# A helical minibinder against HapK

## The starting design and how it sat

Our target was HapK, a REDY-like protein from Pseudomonadota, and our starting design was a minibinder of 84 residues.

Target sequence: MRQKIIVLFNLKKNVTVEDYEKWARTVDMPTVRSLKSVNNFDILRCTGMLMSEDAPPYQYIEIIDVNDMEQFGADVSSPKIQEVAKQFGDIAEAPLFILTEILEN

Starting design: HNPSEALEEELRRLRREYSNFSIELFFMQFPFQDLLDKAEENGASEEDKRALRRYMERVIRRVERARRRVKREIRRVIREIARQ

Computed backbone of the complex, before any changes:
């Protein structure tokens, strides 16, 4: 079963954009993209509101394109994924995880 | 109603349930970390934080036990299929 997991978060106060993005490019993206169950993994930096000078409600959005949720359950059991998830937990302030399905016609 | 087809269908359901527990275990760490962070911000004592961690461990162990029960059922169904 194919789903997209949407992640919304801000960085914790003591985490710089530079440090997070270096970790994301060198650790998070390669690791998550290596999973059999993941078709694609994008991290989006929110740059502003379209019609306002207000800051966007979240600094980052992740899109995890999961092609097989059963395989994903197996993949996240690995020590490598567990360690990366722990590191993300130290970086992201109260992240939200939203399950979605692509709307088809 | 073919008994082997029913067993294969049950095996598929059990494998999905096992995976759902694994995903739950993986993602529950994030709200747990948020709870610990909020407790620290609110000035919780070390004793209170230890109690919160023990509570979280109990929740985790409960889910792990449920997943182990599903694993045992998977093994039983596999053995029953093999006898067909």
């Amino acid at each position: 079963m194919r789903q997209k997991i949407i992640v919304l978060f801000n960085l914790k106060k003591n985490v710089t954009v530079e440090d997070y993005e270096k970790w994301a490019r060198t650790v998070d993206m390669p690791t998550v993209r290596s999973l059999k169950s993941v078709n694609n993994f994008d991290i989006l930096r929110c740059t502003g509101m379209l019609m306002s000078e207000d800051a966007p409600p979240y600094q980052y959005i992740e899109i995890i394109d999961v092609n097989d949720m059963e395989q994903f359950g197996a993949d996240v059991s690995s020590p490598k994924i567990q360690e990366v998830a722990k590191q993300f937990g130290d970086i992201a302030e109260a992240p939200l995880f939203i399950l979605t399905e692509i709307l088809e016609n | 109603h073919n008994p082997s087809e029913a067993l294969e269908e049950e095996l598929r359901r059990l494998r999905r349930e096992y995976s759902n527990f694994s995903i739950e275990l993986f993602f529950m760490q994030f709200p747990f970390q948020d709870l610990l962070d909020k407790a620290e911000e609110n000035g919780a004592s070390e004793e209170d934080k230890r109690a919160l961690r023990r509570y979280m461990e109990r929740v985790i162990r409960r889910v792990e036990r449920a997943r182990r029960r599903v694993k045992r059922e998977i093994r039983r169904v596999i053995r029953e299929i093999a006898r067909q």

All the structures and binding effects here were computed, not measured, and they could be mistaken.

The binder lay against the target along its first helix. At one end, its Arg16 and Ser19 hydrogen-bonded to the target's backbone around Glu70. In the middle, Ile23, Phe26, Phe27 and Phe30 covered a largely hydrophobic surface of helices and strands. At the other end, Asp37 formed a salt bridge with the target's Lys12.

Each candidate was built from, and compared with, the best design so far, which I'll call the reference. Mutations always name binder residues.

## The first helix and its target-facing side

In the presence of Ser19Phe, predicted binding appeared greatly diminished. The serine had hydrogen-bonded to the backbone of the target's Met69 and Glu70. Phenylalanine lost those bonds and lay against both residues and the target's Gln3, which suggested a ring too bulky for the spot.

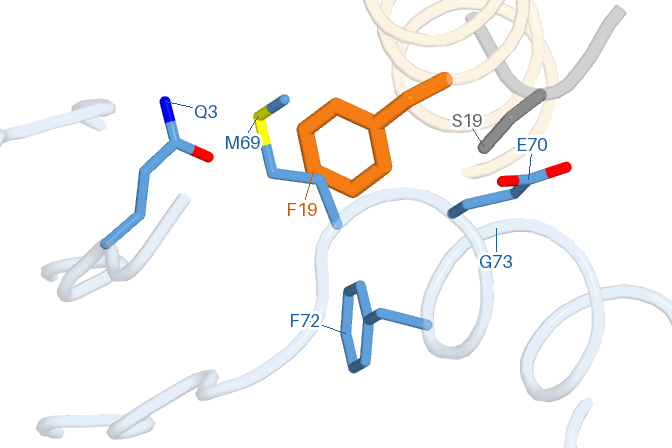
Ser19Phe near the target's Gln3, Met69 and Glu70, with the old side chain gray, the new one orange and target residues blue. These views use one predicted model apiece and draw its polar contacts as dashes; the text counts only contacts that most of the models share.

In the Phe26Met/Phe27Leu/Phe30Leu/Glu41Arg variant, the modelled interaction was severely weakened, and the binder found no reliable placement. Aromatic rings that had spanned the target from Phe72 to Phe97 became aliphatic chains, while an acid near its Glu93 became a base. I suspect the rings, but no mutation was isolated here.

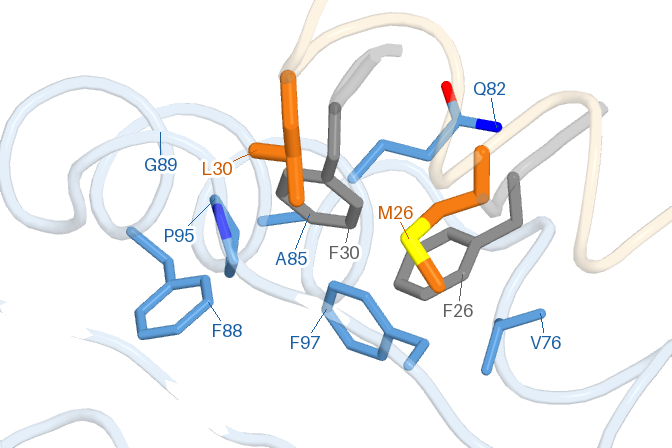
Phe30Leu and Phe26Met with the target's Val76, Ala85, Phe88 and Phe97.

For Asp34Pro, the prediction was much weaker binding than the reference, with no dependable pose. Aspartate had touched the target's Ala94, close to the like-charged Glu93. Proline removed that charge, but it lacks a backbone NH and probably disturbed the helix.

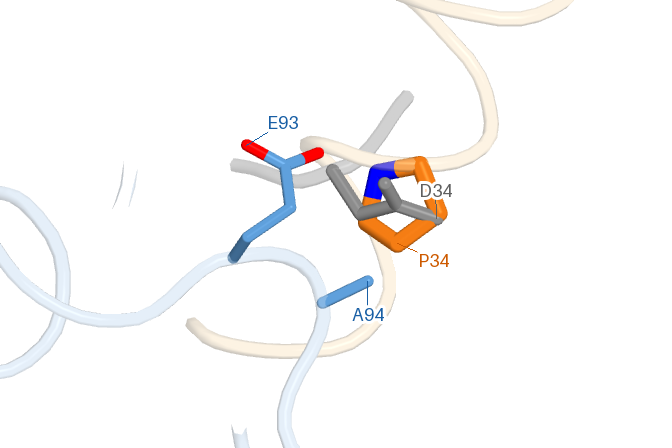
Asp34Pro beside the target's Glu93 and Ala94.

The computed outcome for Phe30Met was a large loss, leaving the binder's position uncertain. The ring had nestled among the target's Ala85, Phe88, Gly89 and Phe97. Methionine is hydrophobic too, so this site seemed to need something more, perhaps a flat, rigid shape.

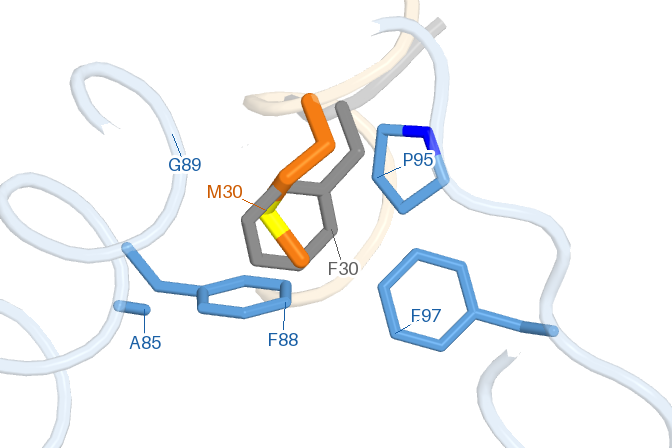
Phe30Met among the target's Ala85, Phe88, Gly89 and Phe97.

If I had to sum up the prediction for Ser19Lys, it'd be far worse. Lysine still touched the target's Met69 and Glu70, but it lost the hydrogen bonds and made no salt bridge. The binder's Ile23 also left the target's Gly73, as though the long chain held the surfaces apart.

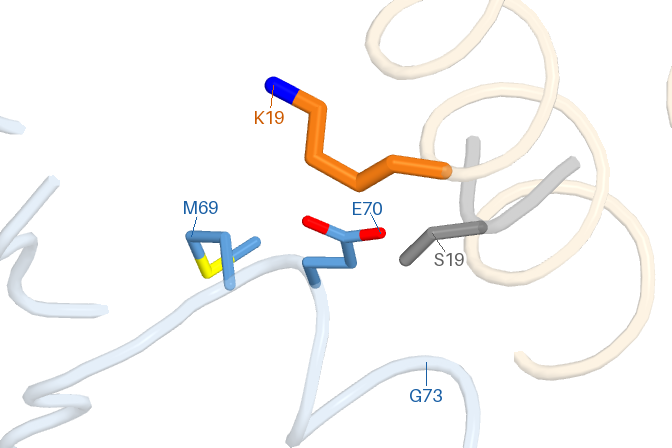
Ser19Lys near the target's Met69, Glu70 and Gly73.

With Phe26Gln present, modelled binding appeared sharply diminished. The ring had covered the target's Val76, Ile81 and Ala85, whereas glutamine reached Val76 and Gln82. Next door, the binder's Phe27 lost the target's Ile5 and Phe72. A polar amide was apparently a poor substitute on this greasy patch.

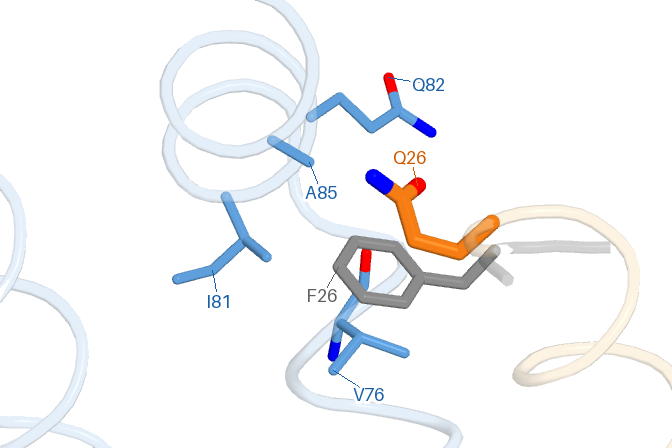
Phe26Gln with the target's Val76, Ile81, Gln82 and Ala85.

In the Phe30Gly variant, the predicted interaction was greatly weakened, and no convincing complex emerged. Glycine left nothing to fill the space by the target's Phe88 and Phe97, and its flexibility may also have loosened the helix.

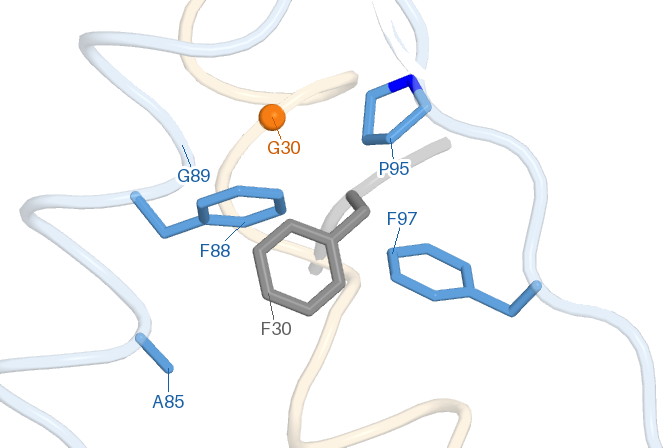
Phe30Gly facing the target's Ala85, Phe88 and Phe97.

Phe27Thr was predicted to bind far more weakly than the reference. Phenylalanine had reached the target's Ile5, Phe72 and Phe97, and threonine kept only Phe97. The binder's Ile23 and Phe26 also lost their hold on Gly73 and Ile81 respectively, suggesting that this ring helped seat its neighbours.

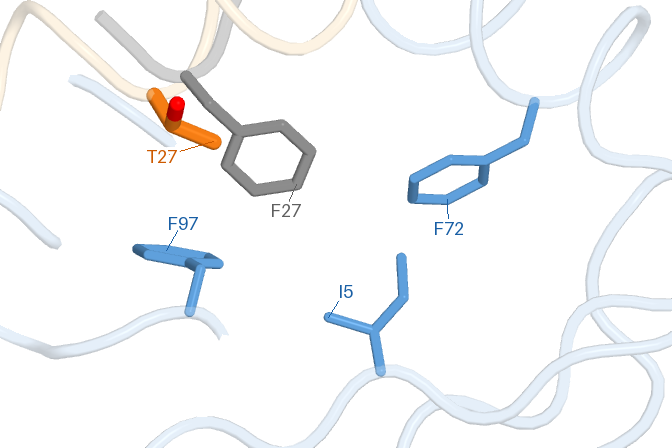
Phe27Thr with the target's Ile5, Phe72 and Phe97.

The computed outcome for Ile23Pro/Phe26Met/Phe30Val/Glu41Gln was a heavy loss, without a trustworthy pose. Isoleucine had rested on the target's Met69, Phe72 and Gly73. A proline there, mid-helix, together with the missing rings could easily have outweighed any relief from neutralizing Glu41, though I couldn't apportion the blame.

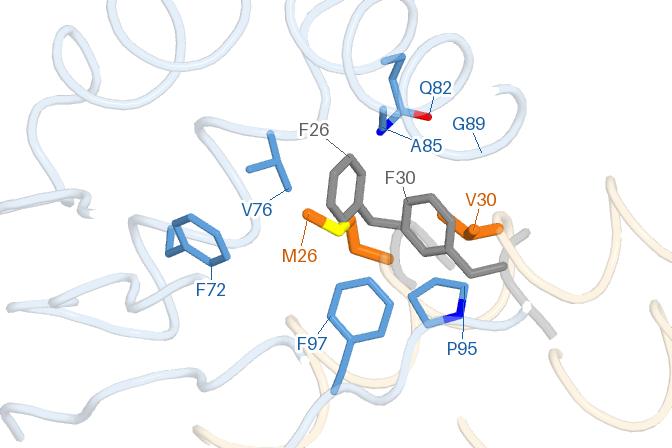
Phe30Val and Phe26Met near the target's Val76, Ala85 and Phe97.

## The interface rim and the second helix

My one-word summary of the prediction for Ser22Ile would be worse. Both serine and isoleucine touched the target's Gly73, so the contacts didn't explain it. A branched side chain may simply have fitted awkwardly so close to the target's backbone.

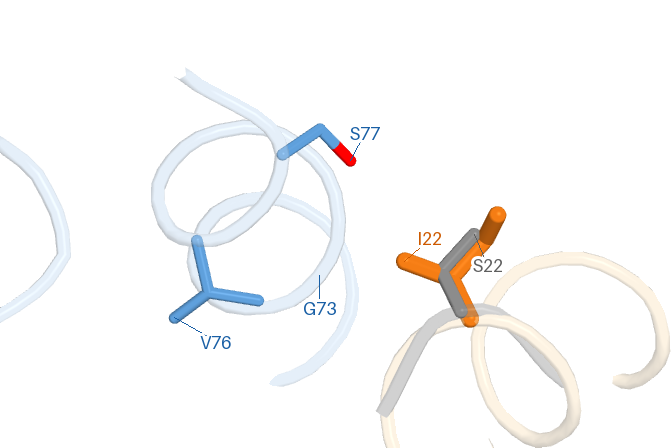
Ser22Ile beside the target's Gly73, Val76 and Ser77.

In the presence of Glu57Gln, predicted binding appeared essentially unaffected. This position lay on the second helix, where neither the acid nor the amide made lasting contact with the target. The reference stayed as it was.

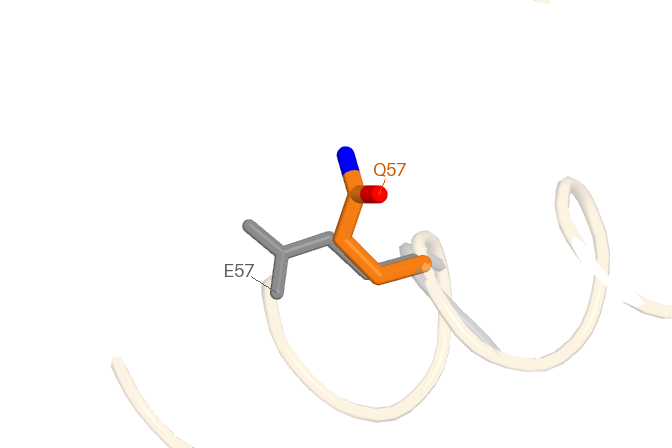
Glu57Gln, with no target residue near enough to draw.

In the Gln29Leu variant, the modelled interaction was weakened. Glutamine had only grazed the target's Ala85 and Lys86, and leucine settled against both. But the binder's Phe27 lost the target's Ile5, so contact at the rim may have come at the centre's expense.

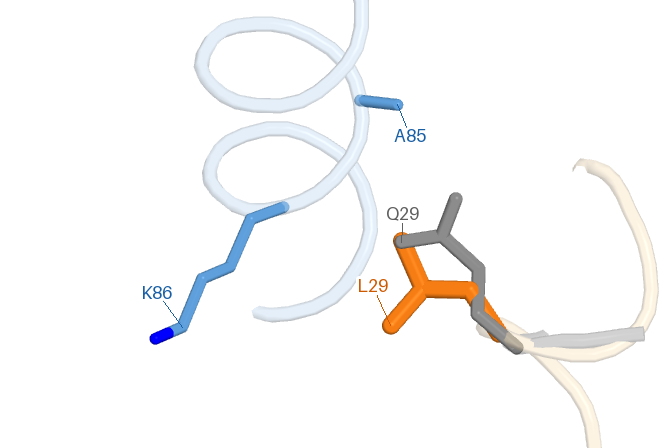
Gln29Leu next to the target's Ala85 and Lys86.

For Asp37Glu, predicted binding was about level with the reference. The longer acid kept the salt bridge to the target's Lys12 but approached its Glu93. Meanwhile, the binder's Gln33 gained hydrogen bonds to the target's Asp90 and the backbone of Gly89. Attraction and repulsion may have cancelled, and the mutation wasn't kept.

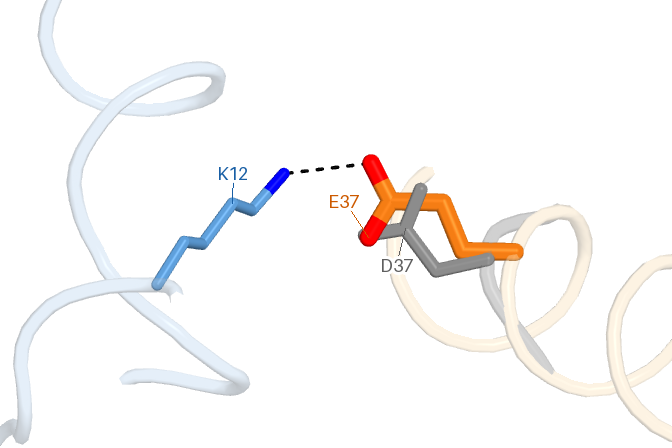
Asp37Glu with the target's Lys12.

## Around the target's Glu70 and along the contact helix

The computed outcome for Ser19Ala was a gain, and this candidate became the reference. Alanine gave up the serine's backbone hydrogen bonds and simply rested on the target's Glu70. Those bonds were evidently dispensable, so phenylalanine and lysine had more likely suffered from their size. Alanine is small and also favors a helix.

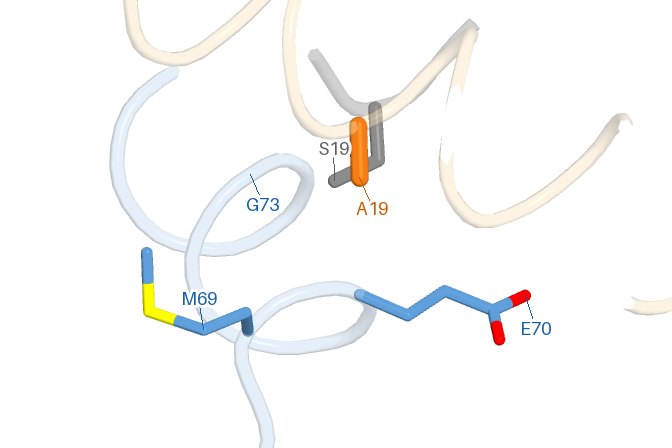
Ser19Ala near the target's Met69, Glu70 and Gly73.

Summed up briefly, the prediction for Pro31Asn was much worse. Neither residue steadily touched the target, yet the binder's Phe27 lost the target's Phe72. The proline may have shaped the helix so as to present the nearby rings.

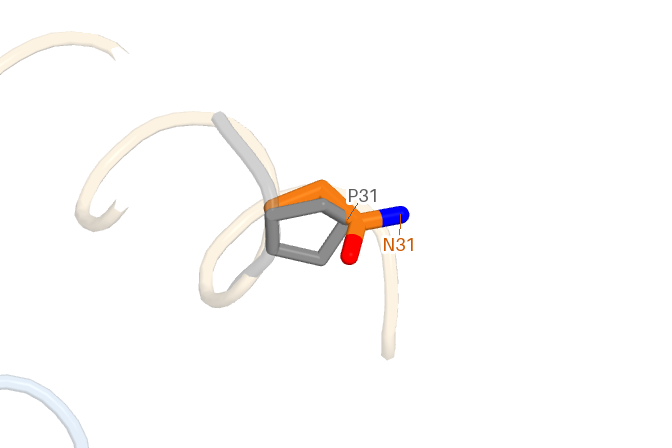
Pro31Asn, with no target residue close enough to show.

In the presence of Arg15Lys/Ala19Thr/Ile23Asp/Phe30Ile, predicted binding appeared drastically diminished, with no settled arrangement. In the reference, Arg15 and Ala19 had leaned on the target's Glu70, and Ile23 on its Phe72 and Gly73. Putting a charge on that hydrophobic surface and removing the Phe30 ring were both plausible causes.

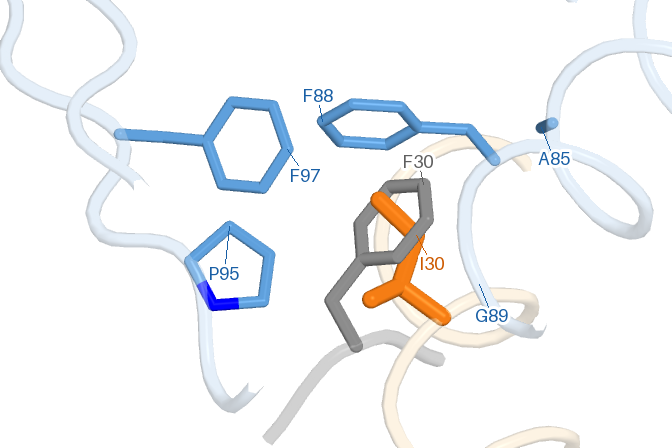
Phe30Ile among the target's Ala85, Phe88, Pro95 and Phe97.

## The second helix and both ends of the interface

In the Arg68Gly variant, the modelled interaction was roughly preserved. Neither residue at this second-helix position engaged the target consistently. Glycine can destabilize a helix, but no clear cost showed here, and the reference stood.

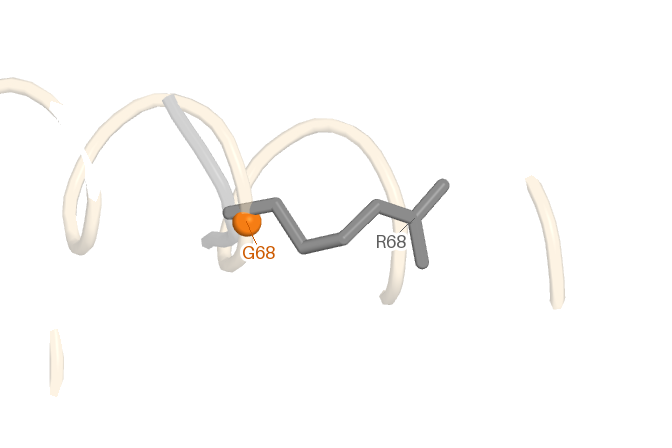
Arg68Gly, with no target residue within drawing range.

Asp34Thr/Asp37Glu/Asp48Ala/Arg61Asp was predicted to improve on the reference, and it was carried forward. Threonine kept the contact with the target's Ala94. Glutamate kept the bridge to its Lys12, though near the acidic Asp90 and Glu93, and the binder's Gln33 again bonded to Gly89 and Asp90. Positions 48 and 61 made no steady target contact. Asp37Glu alone had earlier produced those Gln33 bonds without a gain, so I couldn't credit any single mutation.

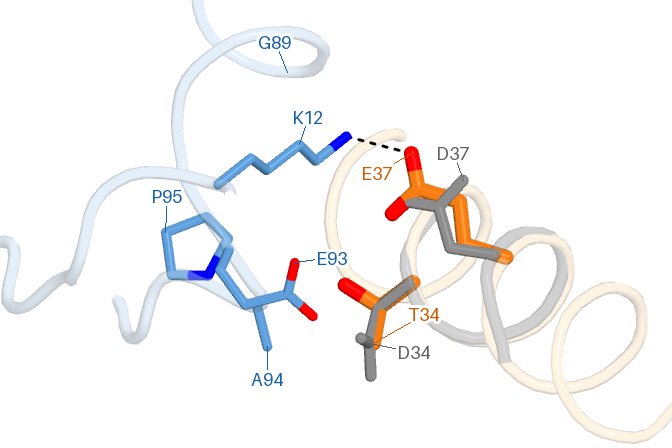
Asp37Glu and Asp34Thr with the target's Lys12, Gly89, Glu93 and Ala94.

The computed outcome for Arg15Lys/Ala19Gly/Phe26Ile/Phe30Gln was a large loss, and the binder could not be placed with confidence. The mutations altered side chains that had touched the target's Glu70 and removed the rings on either side of its Ala85. Single substitutions at Phe26 and Phe30 had already fared badly, making those the likeliest causes.

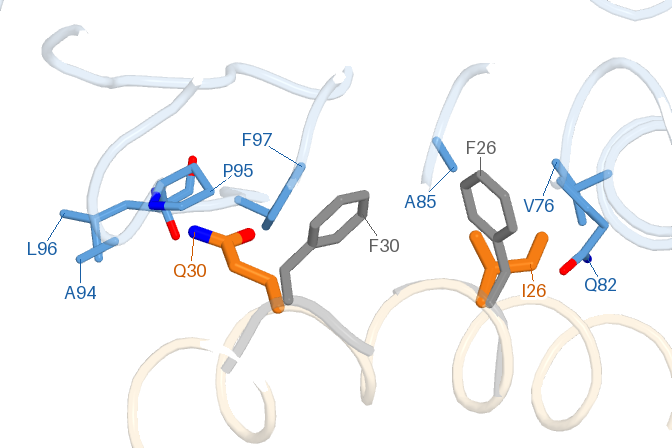
Phe30Gln and Phe26Ile, laid onto the reference's pose, near the target's Val76, Ala85 and Phe97.

## The complex as a whole

The best design overall carried Ser19Ala/Asp34Thr/Asp37Glu/Asp48Ala/Arg61Asp. It was predicted to bind better than the start, and its interface was modelled with confidence.

Final design: HNPSEALEEELRRLRREYANFSIELFFMQFPFQTLLEKAEENGASEEAKRALRRYMERVIDRVERARRRVKREIRRVIREIARQ

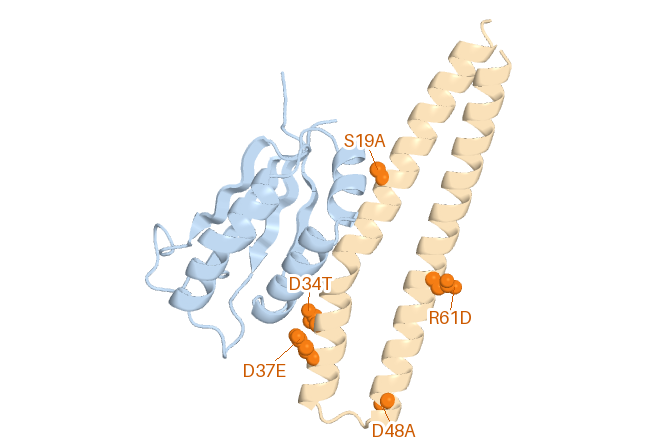
The final complex, with the target pale blue, the binder pale orange and side chains that differ from the start as orange spheres.

## What HapK wants from a binder

Above all, the predictions favored an aromatic centre: the binder's Phe26 on the target's Val76, Ile81 and Ala85, Phe27 on its Ile5, Phe72 and Phe97, and Phe30 between its Phe88, Pro95 and Phe97. Every candidate that replaced one of these rings fared far worse. The hydrophobic Ile23 extended this patch, although it was never varied alone.

Near the target's Glu70 and Gly73, the predictions favored small side chains, with alanine at binder position 19 and serine at 22. At the polar end, the best design kept an acid at 37 for the target's Lys12, alongside Gln33 and Thr34. The second helix tolerated the mutations tried.

The predictions argued against bulk at 19 or 22, leucine at 29, a new proline at 34, and replacing the existing Pro31 with asparagine. Added rim contacts or hydrogen bonds did not guarantee a gain, and keeping the central rings seated appeared to matter more.